Client: The target is Nephrocystin 3-like N-terminal domain-containing protein, from Eubacteriales.

Target sequence: MSDFARGIQFFLGANSASGFSSLYDQWVDQAKMQAFYTIKGGAGCGKSTLMRRVADDMEKAGYSVEYICCSGDPDSLDGVYFPEKGAALMDGTSPHVMDPAYTGATGHYVDLGAGYDRTALFAMREEIVAATQAYRACYPEAYRCIRGAVESRRRGSTPLHTEETLAKAEKRASGILARELKTTRTQPGKRIPRFLGGPTCLGRVLLEDTVSALCERGYEIRDDCALSGFLLHALERKFLAGGYDVIACLCPEQPDRLEHLLIPEKSLAFVTGPMKKKQGFRTIRTESLVEQSAWQEGRSFLRLSNRVAEELMAEGMSHLARAKACHDVLEELYHPHVDFSYGEEQTEKILEEVRSLPDQKR

Starting minibinder: MTEEEKKEERAFELIKQIVVLAAEVPKGYIIIDIILDEYGKHPGGNVNLKLYEKAYEIAKEENPELAEKIKQLIEVTK

Predicted starting complex, target first:
């Protein structure tokens, strides 16, 4: 099991058809936090290392940790949250720039850039500017490819979304709810938005270990027909109204759409596949919901459109991989000129502060 | 790699480029519908070049680069 697969992991950023999409403002309620650290600093300054060290210490002490993976590099952290302490640390740099809401009271800046050898870095400024520009230039190309993929899939699938098809999807959702939602409450559940994966520099990621950690069973939706969103929205509405908290896993490429639902209280997941870990999961193939005449008329168009979308998505991710490679060059330029003892000192200070916070019951 | 396989690979590469460019313009969905439907029928039949030329005429009004890619697709397909 890799380091990034430990515990409960999510993304809060996505590389979408519209560019970088962010859920960071919906992560934690800062008004209820005892500490919220916003970490600043550029390449090589050790933001992810600091967060990982604090999280490791808290896990060893028996506290729960939610890990937020970096959408640009899934092996890196962009955040860690300790619910029993009401404390969180966040990489507050671009593209998810954030200031603490209650500065000084509970919100704190952590400037790891103070560890830079500015004289040495200034001497290299032409290389740093060039490497930064090269890295940044990859993202518009990635987003154009992702947008093309999304549009290709939309065009090929839309003819299948007839009134009969959508009625079948609704009926299937009702059948699932009859089986899975037998007990309801009057107070609605909370909707917790996250990303459970997306296109990355390492290819498409689905955080299946998070699914396994929260849910013992569920449904895998194999969705060549772009119908999973209709099914999932119907399910989400009813589970929320029935009083269950729902982790609403949004589609990274189109974040206004659902891609997965996790309902931890019921140990139940709905995952748009393919999944590698299928134990306890039933498979729903969305072509089974399509009106027969629409399927016969549209299946060739759908298959080609999906192939085009898959290849454009792969091309988009190749641009993300180039972005990562360019960023690694930038990291190499910075690394010899960072005083890491400063970062270690900041890490120890934060550890002591978080340890000293009173435990929050519940 | 055969000459026919090279043409098919070039055609598919052009189609991907056309979809990327068409996704950025207002009438691009019409172009995508035309091109993908006709290309999907290609393996067992004749592509209707009049439809590709209709897509080209729409593209000329929207984006010169898109129109150029459709023109190249028409040439490869002949």

Consultant: All structures and binding changes here are computed predictions, not laboratory measurements.

Client: What does F12L+V20S do to the binder?

Consultant: It is predicted to bind far worse than the starting design, which remains the reference. Binder F12 originally rests against target R307, V308 and E311, and binder V20 against target R144 and L312. The variant cannot be placed reliably, so its contacts are unknown. Both replacements remove nonpolar surface, and either could be responsible.

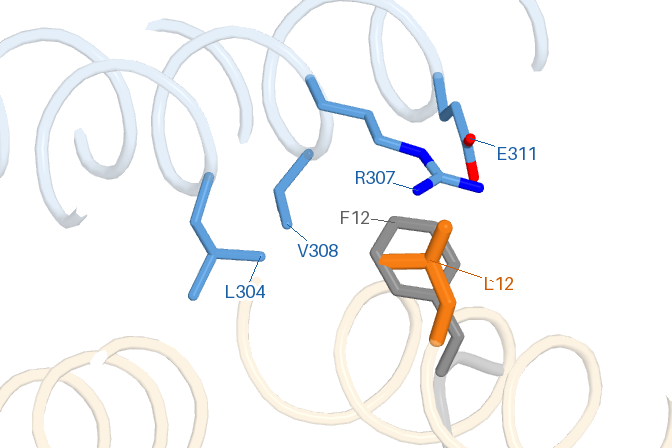
F12L beside target L304, R307, V308 and E311, with the old side chain gray, the new one orange and target residues blue. Dashes in these pictures mark polar contacts in a single prediction; only those that persist from model to model count as bonds in the text.

Client: How about E24L+I32L?

Consultant: That pair is predicted to weaken binding greatly. In the reference, binder E24 forms a salt bridge with target R144, while binder I32 lies against target E151 and R155. No dependable pose emerges, but leucine cannot supply glutamate's charge, and it branches differently from isoleucine, which might spoil the fit.

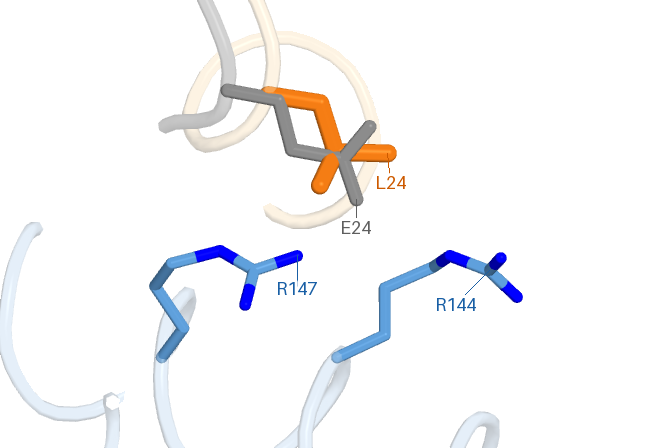
E24L with target R144 and R147.

Client: And K16M+D33Y?

Consultant: This variant is predicted to bind much worse. Binder K16 normally pairs with target E311 and leans on L312, and binder D33 pairs with target R155. The new arrangement is uncertain. Neutral side chains can preserve neither salt bridge, a plausible cost on such a charged surface.

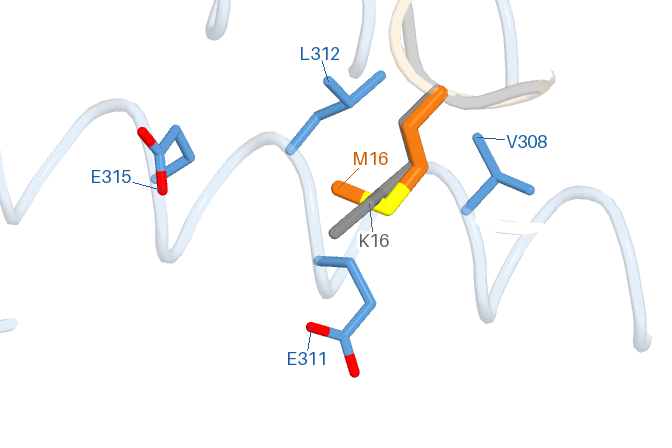
K16M among target V308, E311, L312 and E315.

Client: What happens with E24T+Y29E?

Consultant: Binding is predicted to weaken sharply. Binder E29 keeps the tyrosine's contact with target R155 and adds salt bridges to R154 and R155, but sits near the target's negative E151. Binder T24 loses the bridge to target R144 and only grazes R147. That loss, the repulsion or both may outweigh the new pairings.

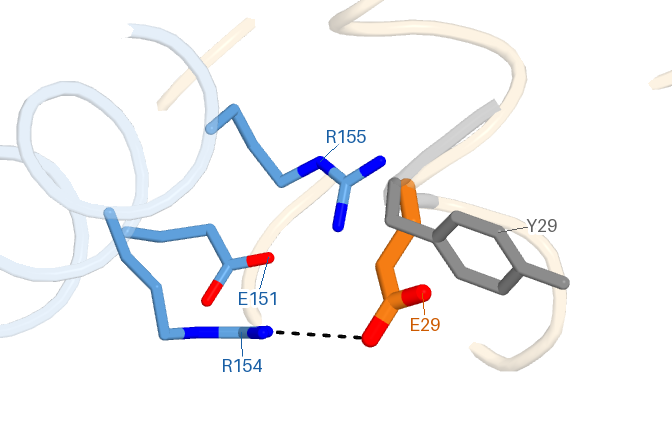
Y29E with target E151, R154 and R155.

Client: What about I15V+K16I?

Consultant: It is predicted to bind far worse. In the reference's first helix, I15 only brushes target V308, whereas its neighbor K16 bridges to target E311. Losing the lysine seems the likelier cause, although the replacements come together and the variant has no trustworthy pose.

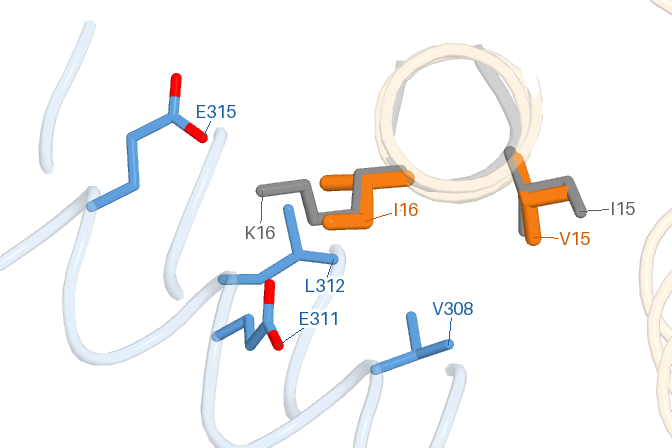
I15V+K16I laid onto the reference pose, near target V308, E311, L312 and E315.

Client: How does V19L+D37M fare?

Consultant: The prediction is much weaker binding. Binder V19 nestles against target G148, V308 and L312, while binder D37 hardly reaches target F301. Glycine lets a helix approach closely, so leucine may be too large there, but the modelled complex is too uncertain to confirm crowding.

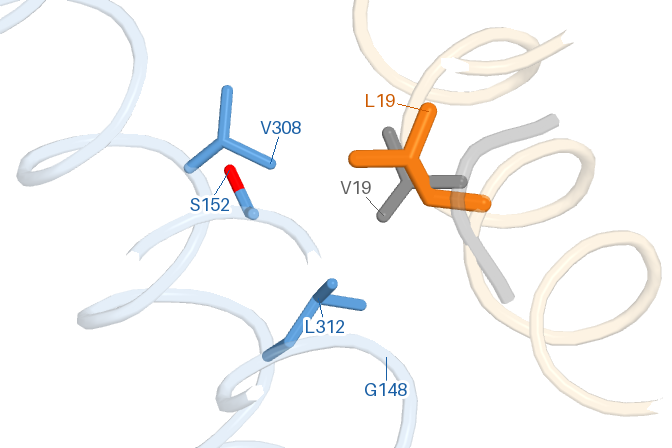
V19L among target G148, S152, V308 and L312.

Client: And V19T+Y39L?

Consultant: This too is predicted to bind far worse, so the starting design is still the reference. Threonine resembles valine in shape but would bring a hydroxyl toward the target's nonpolar V308 and L312. Leucine shortens binder position 39, where tyrosine meets target L304. With no reliable placement, either explanation is tentative.

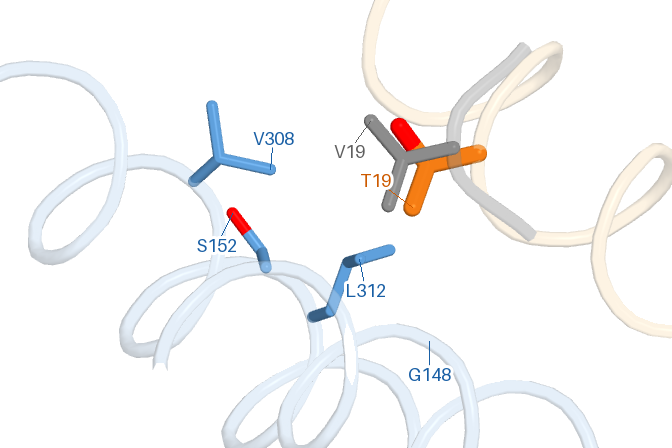
V19T with target G148, S152, V308 and L312.

Client: What does H42Y+N63R give?

Consultant: It is predicted to bind better, and becomes the reference. Neither binder loop position touches the target steadily beforehand, and Y42 still does not. Binder R63 comes near target R144, a like charge, while binder F12 picks up contact with target L304. These contacts do not clearly explain the gain.

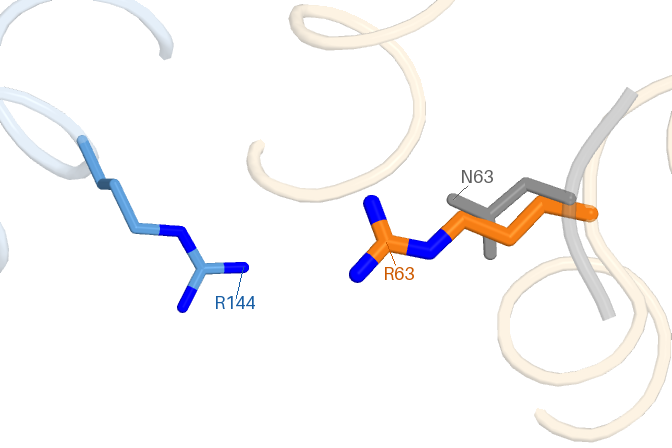
N63R and target R144.

Client: From there, what about K16L+T77A?

Consultant: The pair is predicted to weaken binding and is not kept. In this reference, binder K16 bridges to target E311 and E315. Leucine lies against target V308, E311 and L312 but forms no salt bridge. Binder E13 also ceases to sit near those glutamates, apparently without compensating. Since binder position 77 has no lasting contact either way, the lost charge is the likelier cause.

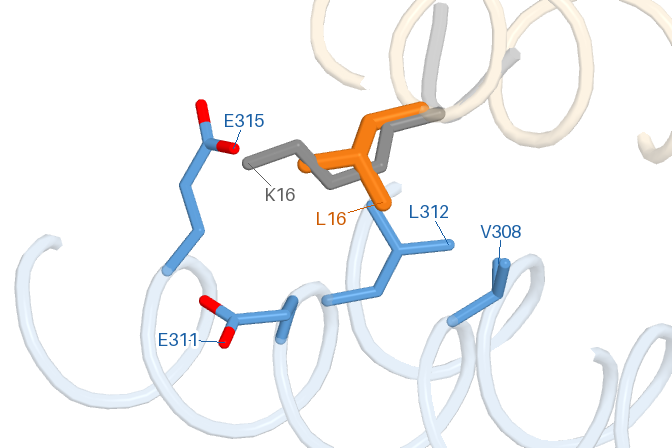
K16L beside target V308, E311, L312 and E315.

Client: How does D37M+Y39R compare?

Consultant: It is predicted to strengthen binding, and both replacements join the reference. Before and after, binder position 37 contacts target F301 and position 39 contacts target L304. Methionine plausibly suits an aromatic ring better than aspartate does, and arginine's hydrocarbon stem can still lie along leucine. Neither earns the credit alone, though D37M's presence here casts more suspicion on V19L in the earlier pair.

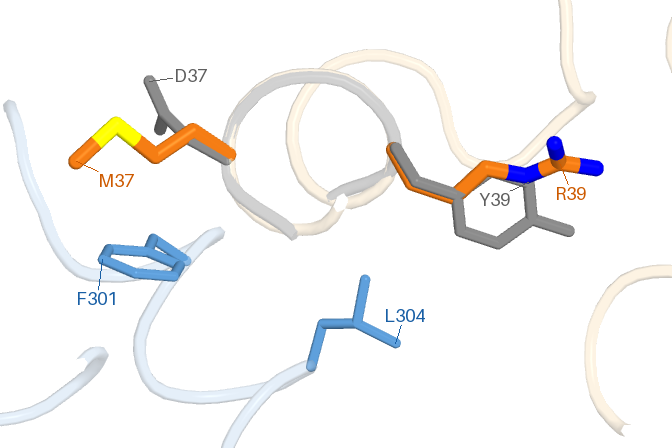
D37M+Y39R with target F301 and L304.

Client: What is the result for K16D+V20Q?

Consultant: The variant is predicted to bind far worse than the new reference. Aspartate would face target E311 and E315 with a repelling charge where lysine attracts them. Glutamine puts a longer, polar group where binder V20 meets target R144 and L312. Both are plausible penalties, though no credible pose shows them.

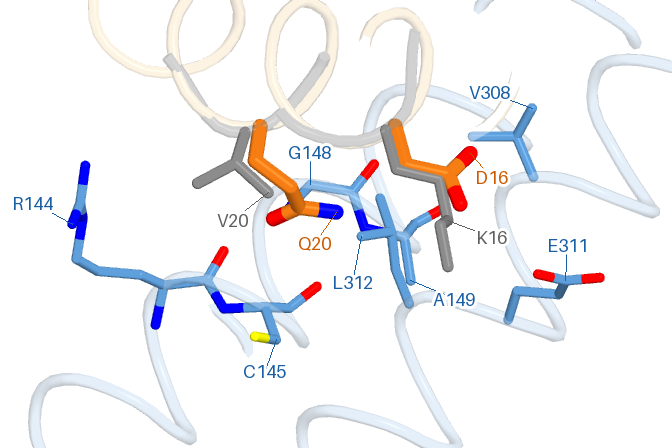
K16D+V20Q laid onto the reference pose, with target residues including R144, G148, E311 and L312.

Client: And F12Y+K16D?

Consultant: Again, binding is predicted to weaken greatly. The same charge reversal would break the bridges to target E311 and E315, and tyrosine adds a hydroxyl to the ring that rests on target R307, V308 and E311. The variant's placement is unresolved, and because K16D could account for the loss, F12Y cannot be judged separately.

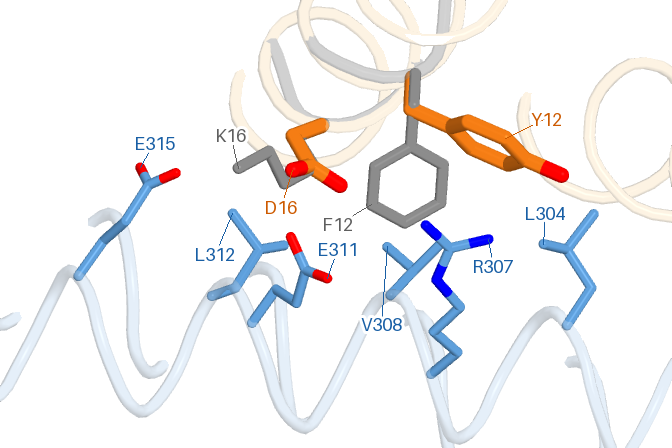
F12Y+K16D laid onto the reference pose, with target residues including R307, V308, E311 and E315.

Client: What comes of E24F+L36F?

Consultant: It is predicted to bind much worse. Binder F24 touches target R144 and R147 but forfeits the salt bridges that E24 makes with them in this reference. Binder F36 keeps leucine's contacts with target F301, L304 and S305 and also reaches S152 and V308. However, binder M37 leaves target F301, and binder R63 moves away from target R144. The lost charge may be costly, and the added bulk may shift the fit.

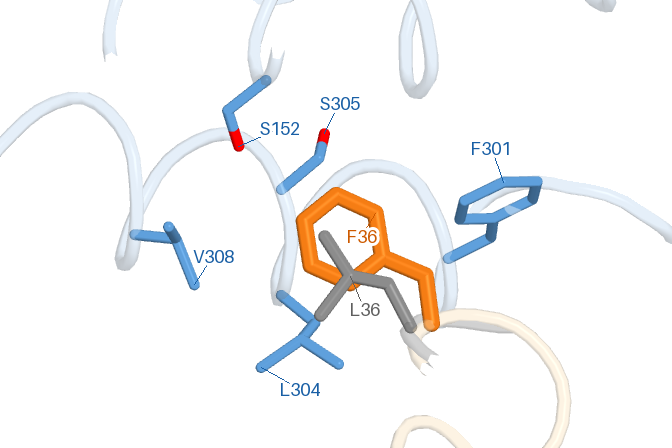
L36F among target S152, F301, L304, S305 and V308.

Client: How about E13F+V20E?

Consultant: A large weakening of binding is predicted. Binder F13 escapes glutamate's repulsion from target E311 and E315 but makes no stable contact. Binder E20 still touches target R144, yet loses L312 and approaches the negative E315. Nearby contacts rearrange: binder K16 touches target E311 without bridging to it, and binder V19 trades target G148 for S152. A charge at position 20 probably unsettles this patch.

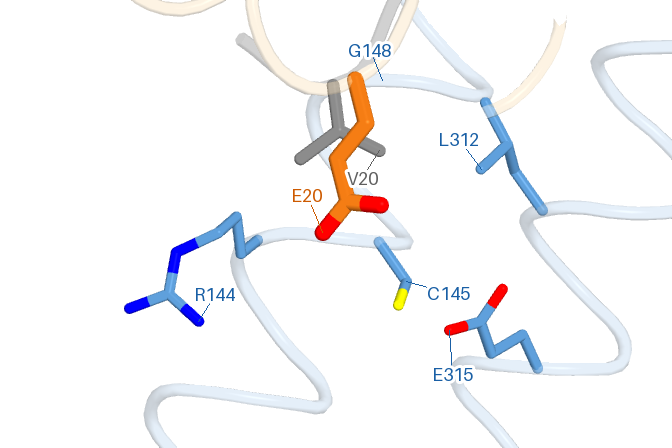
V20E with target R144, C145, G148, L312 and E315.

Client: And F12L+E24K?

Consultant: That variant is predicted to bind far worse, leaving the reference unchanged. Lysine would confront target R144 and R147 with their own charge, and leucine offers less surface than phenylalanine to target R307, V308 and E311. Without a dependable pose, both remain inferences.

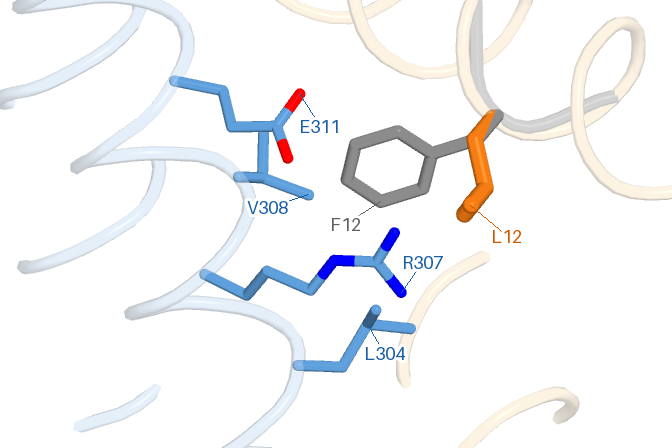
F12L laid onto the reference pose, beside target L304, R307, V308 and E311.

Client: Which design is best overall?

Consultant: The one carrying D37M+Y39R+H42Y+N63R. It is predicted to bind far better than the start, with a confidently modelled interface.

Final sequence: MTEEEKKEERAFELIKQIVVLAAEVPKGYIIIDIILMERGKYPGGNVNLKLYEKAYEIAKEERPELAEKIKQLIEVTK

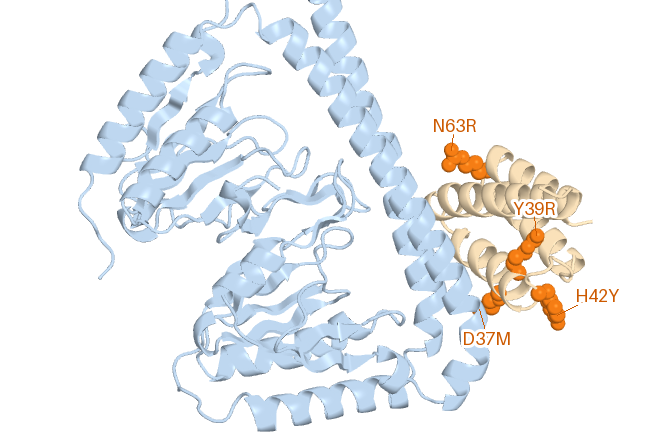
The final complex, with the target pale blue, the binder pale orange and side chains that differ from the start as orange spheres.

Client: So what does this target want from a binder?

Consultant: The predictions favor two helices with a closely fitted nonpolar center and complementary charges around it. On the binder's first helix, that means aromatic F12 against target R307, V308 and E311, with small, nonpolar V19 and V20 around target L312. Binder position 16 favors a positive charge for target E311 and E315, and position 24 a negative one for target R144 and R147. Every variant lacking either charge is predicted to bind worse.

On the second helix, binder Y29, I32 and acidic D33 gather around target R155, while binder L36, M37 and R39 cover target F301 and L304 with aliphatic surface. The binder's loop residues Y42 and R63 accompany a predicted gain without a clear contact explanation.

The predictions argue against removing the salt bridges, putting polar side chains at binder positions 19 or 20, shrinking position 12, or enlarging 19 or 36. Because all replacements come in pairs, these preferences are inferred, and they are best supported at positions 16 and 24.